Designing a minibinder against a PIN domain-containing protein

Our target was a PIN domain-containing protein from Actinomycetes, possibly one domain of a longer chain. The site centered on a helix that combines small side chains with a tryptophan and two arginines.

The target sequence: MSGTWVLDSEALSLYLRGDRAMTARLAVASKRDVRVITSAATIVEADPQGAHTARLAWALSRLVVEPVTKETAKEAITRMKDSGRTGGHKYALDAIVAATARAAQPPVTVLTSDLDDLKPLCGKQVEVRQV

The starting binder, 87 residues long: SPPITPEEQRELLAEMRRSVDRLRAEAALSNDPRLAEALRQRAGAAREIIRGFETGKETSPEELAELARSNLEDARALIERNRRARQ

Predicted starting complex, target first:
Amino acid sequence: MSGTWVLDSEALSLYLRGDRAMTARLAVASKRDVRVITSAATIVEADPQGAHTARLAWALSRLVVEPVTKETAKEAITRMKDSGRTGGHKYALDAIVAATARAAQPPVTVLTSDLDDLKPLCGKQVEVRQV
Amino acid sequence: SPPITPEEQRELLAEMRRSVDRLRAEAALSNDPRLAEALRQRAGAAREIIRGFETGKETSPEELAELARSNLEDARALIERNRRARQ
């Protein structure tokens, strides 16, 4: 059964930098019909300064970039509220990742370097895996 | 990745340029909007990799070659998928 992997900004940064383990993961995902997505907001956060036009184009052509819609934004607000994350802008981008994951076709896995931030926002229906 | 020679780079660039032409041609023939978009995105990525070789400023030739080879493999698969979908 196909599913969805969601990259947060740190996972996407690894991929954009050419991290070998992340590149291999995404190659396997492609062969297994796993849909790999990221939020448009995540791209802005992850974009490395000054260099990687060819790699950015190559990487983005292998991903589905999800827009941040009004519905996504509403869900992100709910996730911050329900998880007790009320620090304003501190959690907004993680909440958008969580909202994107919660709307994706299950089973959904979020790839992140920070389980403690993403797990509460994502809720139990989304697996969160450290990379 | 091992170093790439200037001759290997020229050959890879020639393959990449042919791949752009094939991807664009297949996108124009496609009856599947999602597949047509994937073919066009792959051609765009190929063009950016070519530009990277031509400018020489953003990353190493070895990294560009890795991207190029990956892009060529993906292009081949998409073109075959599109041709089968049109049958």

The binder set its second and third helices, and the loop between them, against the target's helix from Thr53 to Arg62. Each mutant was made from the best design so far, the parent, and compared with it. All structures and effects on binding came from computation, and none was measured.

1. E63W made the binder far less likely to bind, by the model. Glu63, on the binder's third helix, had formed a salt bridge with target Arg55, and with tryptophan there the model found no reliable placement for the binder. The charge was gone, and the bulky ring may also have been hard to accommodate.

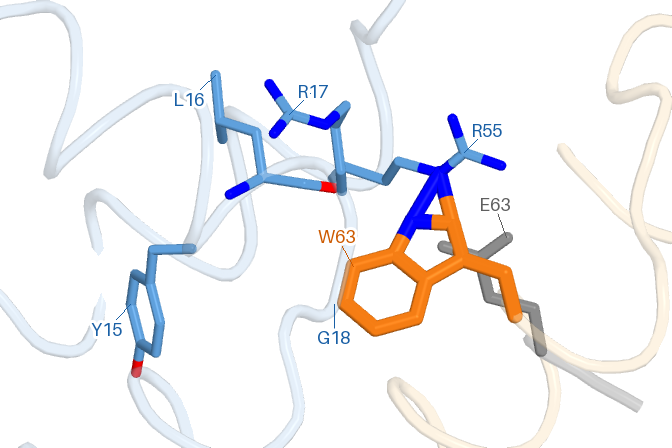
E63W, with the old side chain in gray, the new one in orange, and target residues including Tyr15, Arg17 and Arg55 in blue. In every panel, a dashed line is a polar contact in that particular model; the discussion ignores those that don't recur across predictions.

2. R34E was predicted to boost binding. Arg34, on the binder's second helix, had no lasting partner, whereas glutamate formed a salt bridge with target Arg35, so the charge reversal probably helped by complementing that arginine. Elsewhere, binder Arg42 gave up a hydrogen bond to target Ser61 and settled against target Arg62, which also gained a hydrogen bond from binder Asn71. This mutant became the parent.

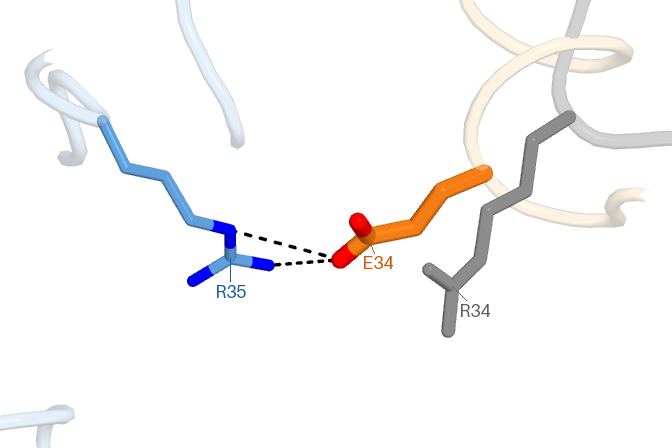
R34E beside target Arg35.

3. Together, E34A and E58I were predicted to diminish binding sharply. Binder Glu34 had paired with target Arg35, while Glu58, in the binder's loop, had rested against target His52 and Thr53 and hydrogen-bonded to the threonine's backbone and side chain. Neither nonpolar replacement could supply such bonds, and no convincing complex emerged. Either change could have been responsible.

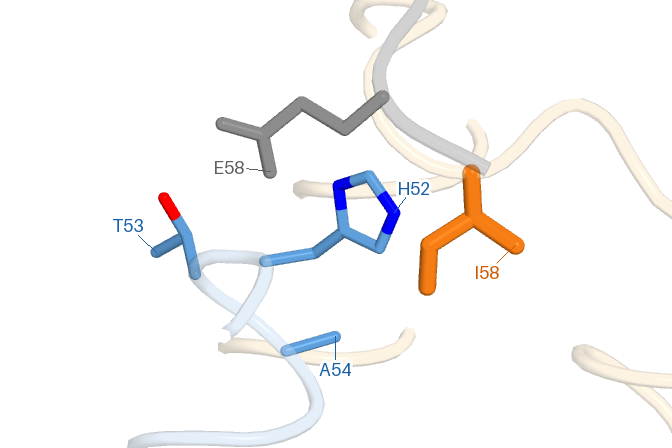
E58I, laid onto the parent's pose, with target His52, Thr53 and Ala54.

4. With A45L, the model rated binding much less likely. Ala45, on the binder's second helix, had sat against target Ala57, and the mutant could not be placed with confidence. Two facing alanines let helices approach closely, so leucine probably needed more room than there was.

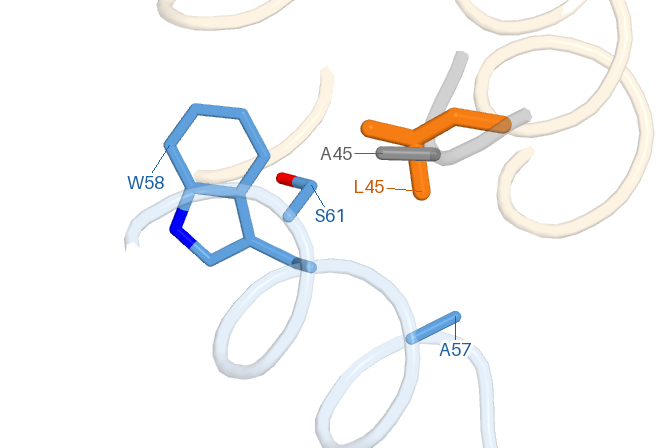
A45L with target Ala57, Trp58 and Ser61.

5. The mutant carrying Q41F and E58A was far less likely to bind, by the model. Gln41, on the binder's second helix, had lain against target Ser61, and binder Glu58 had engaged target His52 and Thr53. No dependable arrangement remained. The ring may have crowded the serine, or the loop may have missed its hydrogen bonds, but the pair did not separate these explanations.

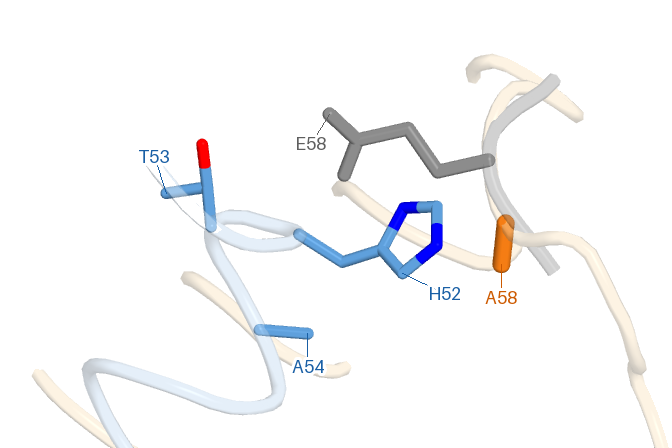
E58A with target His52, Thr53 and Ala54.

6. E58L was predicted to diminish binding greatly. Here binder Glu58 changed alone, and that was enough to leave the binder's position uncertain. Leucine could in principle lie against target His52 and Thr53, but its side chain cannot hydrogen-bond, which suggested that the start of the target's helix needed a polar partner.

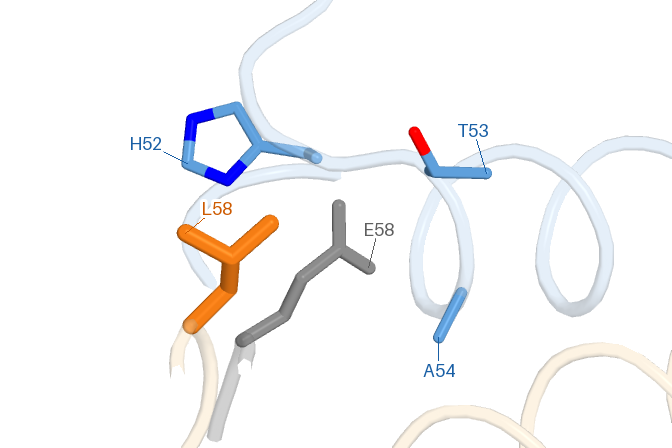
E58L with target His52, Thr53 and Ala54.

7. Q41D left the binder less likely to bind, by the model. The shorter aspartate only grazed target Ser61, where glutamine had packed. Binder Arg42 regained a hydrogen bond to that serine, but it stopped packing against target Arg62, binder Asn71 lost its bond to the same arginine, and binder Glu63 lost its salt bridge to target Arg55. The cost may thus have been spread across the interface.

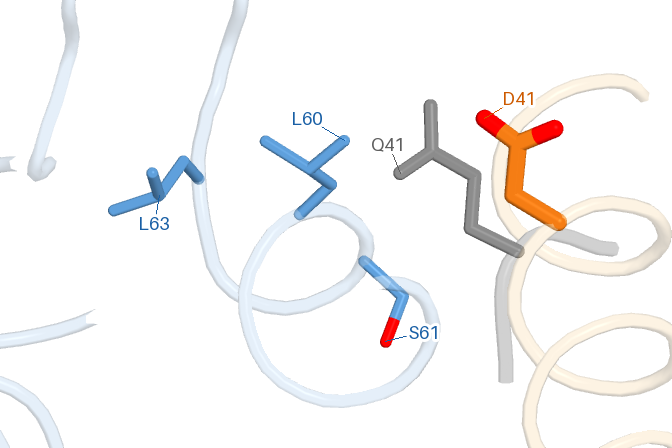
Q41D with target Leu60, Ser61 and Leu63.

8. R42K made the binder more likely to bind, by the model. Arg42, on the binder's second helix, had hydrogen-bonded to the backbone of target Ser61 while pressing against target Arg62, a like charge. Lysine kept the backbone bond, added one to the serine's side chain, and packed against the serine instead. Its charge stayed near the arginine, so a better fit to the serine seemed the likelier benefit. Although binder Asn71 lost its bond to target Arg62, this mutant became the parent.

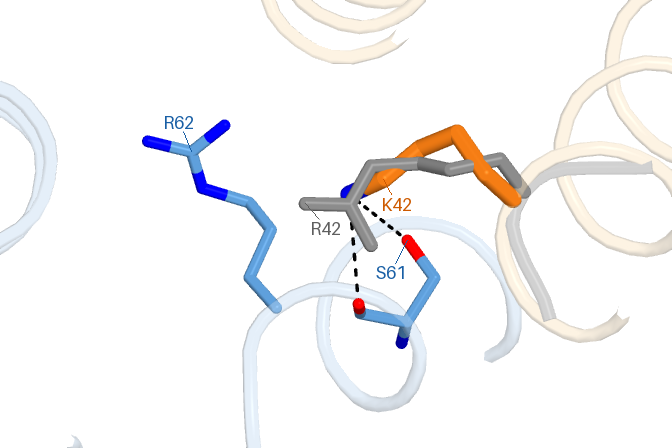
R42K with target Ser61 and Arg62.

9. Combining I49R with L67K was predicted to diminish binding severely. Binder Ile49 had only brushed target Ala54 and Trp58, but Leu67, on the binder's third helix, had nestled against target Ala54, Arg55 and Trp58. The model could not settle on a complex. Positive charges plausibly suited this largely nonpolar patch poorly, especially beside an arginine, though neither change was tested alone.

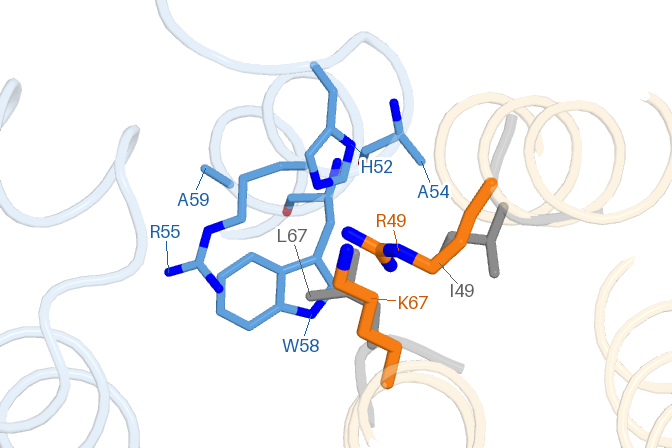
I49R and L67K, laid onto the parent's pose, with target residues including Ala54, Arg55 and Trp58.

10. L67K with E73D made binding far less likely, by the model. Again there was no trustworthy placement. Glu73, on the binder's third helix, had made no consistent contact with the target, so suspicion fell on the loss of binder Leu67, shared with the previous mutant. That remained an inference.

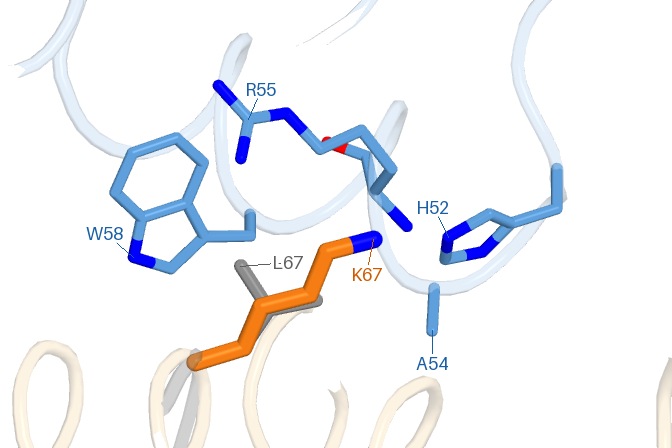
L67K, laid onto the parent's pose, with target His52, Ala54, Arg55 and Trp58.

11. R81H left predicted binding about the same. Arg81, late in the binder's third helix, had only just reached target Asp33, and histidine kept no regular contact. So marginal an encounter apparently contributed little despite the opposite charges, and the parent was retained.

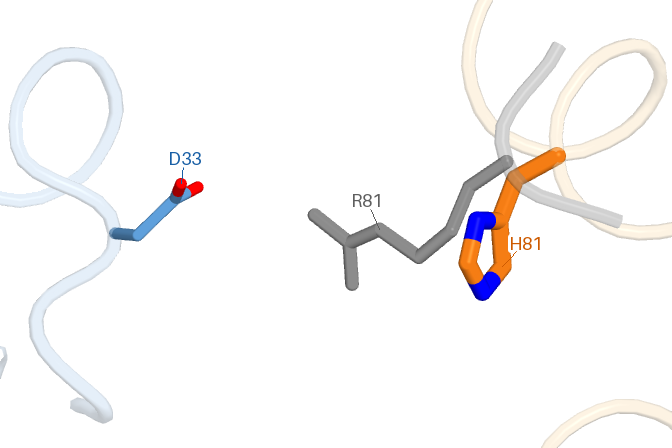
R81H with target Asp33.

12. Together, Q41S and T59A were predicted to boost binding. Binder Ser41 still lay against target Ser61, and Ala59, in the binder's loop, met target His52 as threonine had. Binder Glu58 lost its hydrogen bond to the side chain of target Thr53 but kept the one to the backbone. These contacts did not explain the gain, and neither change could be credited alone. Both passed into the new parent.

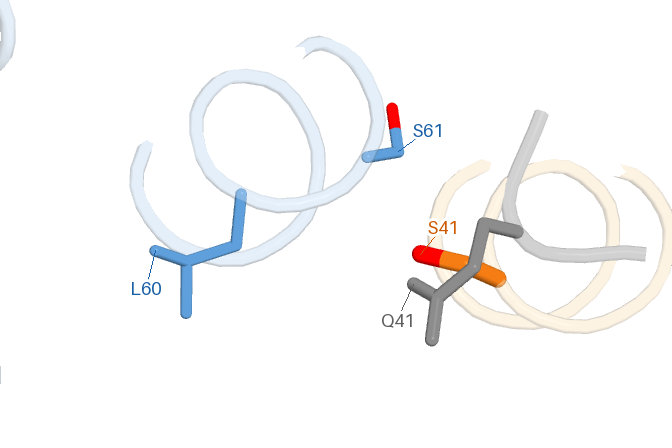
Q41S with target Leu60 and Ser61.

13. After D74Q, the binder was much less likely to bind, by the model. Asp74, on the binder's third helix, had formed a salt bridge with target Arg62, and the mutant had no well-defined place on the target. Glutamine can hydrogen-bond but is neutral and longer, so the negative charge probably mattered, perhaps especially with binder Lys42 near the same arginine.

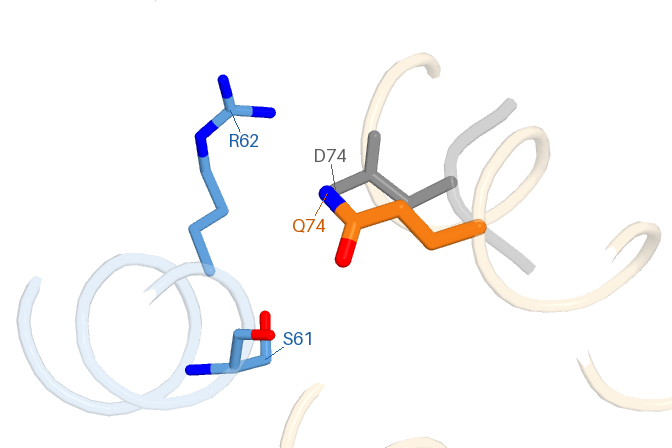
D74Q with target Ser61 and Arg62.

14. E63Q made little difference to predicted binding. In this parent, binder Glu63 touched and hydrogen-bonded to target His52, rather than pairing with target Arg55. Glutamine held no stable contact, while binder Glu58 recovered its bond to the side chain of target Thr53, possibly in compensation. The change was not kept.

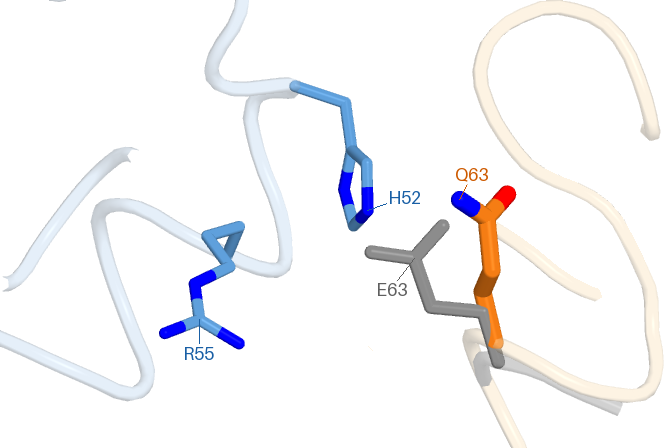
E63Q with target His52 and Arg55.

15. L67Y was predicted to diminish binding. Tyrosine covered target Ala54, Arg55 and Trp58 just as leucine had, but packing was lost between binder Ser41 and target Ser61, and between binder Glu63 and target His52. The larger ring may have kept its own contacts by nudging others apart.

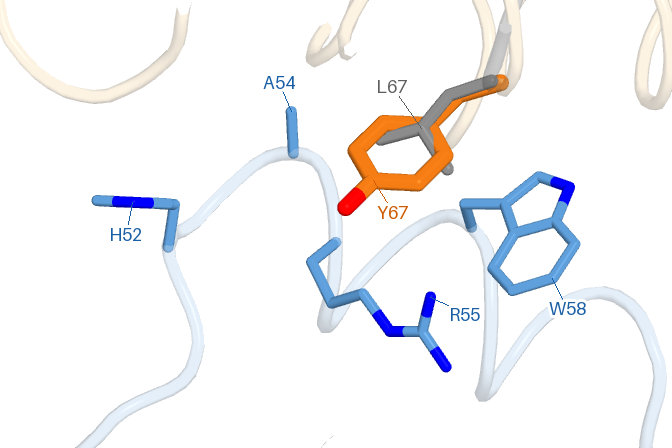
L67Y with target His52, Ala54, Arg55 and Trp58.

16. With E63H and L67F, the model judged binding far less likely. Binder His63 lost glutamate's hold on target His52 and merely skimmed target Arg55, while binder Phe67 met target Arg55 and Trp58 but no longer Ala54. Binder Ser41 also slipped from target Ser61, and new contacts from binder Glu58 to target Thr53 and Ala54 did not make up the difference. A ring again seemed a poorer fit than leucine, though the histidine may have shared the blame.

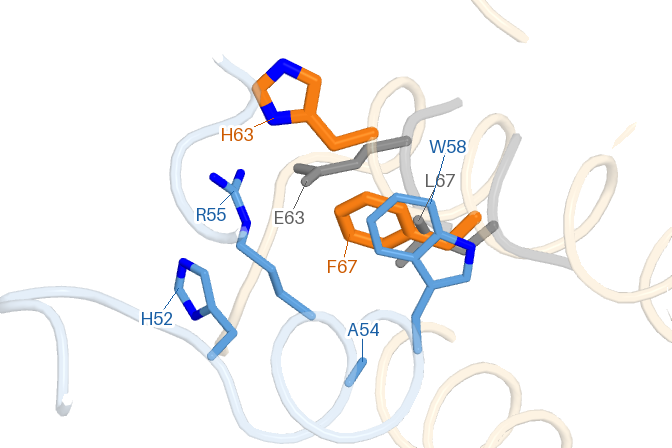
E63H and L67F with target His52, Ala54, Arg55 and Trp58.

17. Pairing A45G with L64N was predicted to diminish binding. Without alanine's methyl group, binder Gly45 made only glancing contact with target Ala57 and Ser61, and binder Asn64 lost leucine's faint touch on target His52 and Ala54. Binder Ile49 and Glu58 gained contacts, while binder Ser41, Glu48 and Ala59 lost some. Glycine may have loosened the packing or the helix itself, but its effect was not isolated.

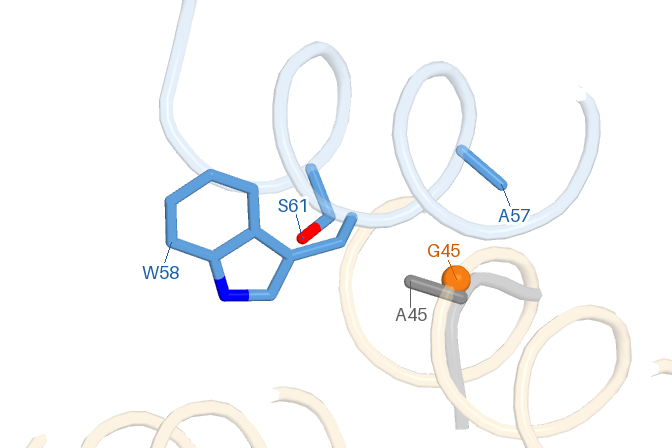
A45G with target Ala57, Trp58 and Ser61.

The best design was therefore mutant 12, which carried R34E, Q41S, R42K and T59A. By the model, it was far more likely to bind than the starting binder, and its interface was predicted with confidence.

Its sequence: SPPITPEEQRELLAEMRRSVDRLRAEAALSNDPELAEALRSKAGAAREIIRGFETGKEASPEELAELARSNLEDARALIERNRRARQ

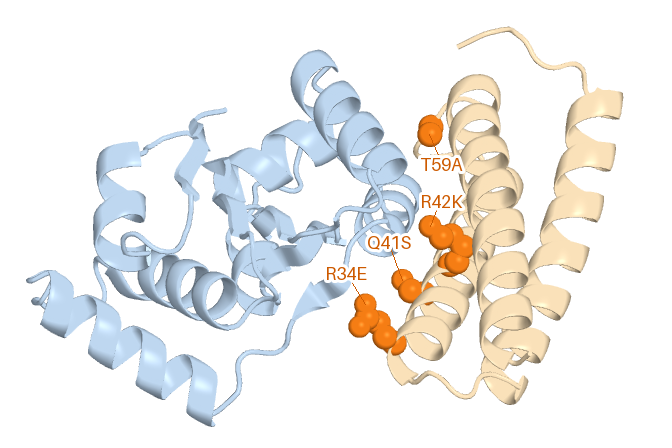
The final complex, with the target in pale blue, the binder in pale orange, and side chains that differ from the start as orange spheres.

So what did this target want from a binder? The predictions favored acidic partners for two of its arginines: binder Glu34 for target Arg35, and binder Asp74 for target Arg62. In the middle, they favored nonpolar side chains of well-matched size, with the binder's small Ala45 against target Ala57 and its aliphatic Leu67 against target Ala54, Arg55 and Trp58. Around these came hydrogen bonds, from binder Glu58 to the backbone of target Thr53 and from binder Lys42 to target Ser61, with the binder's small Ser41 and Ala59 favored as a pair. Binder Glu48 and Ser70 also sat in the interface but were never varied.

The changes to avoid in the binder, by the same predictions, were added bulk at position 45, a ring or probably a positive charge at 67, a nonpolar side chain at 58, aspartate at 41, tryptophan at 63, and loss of the acid at 74.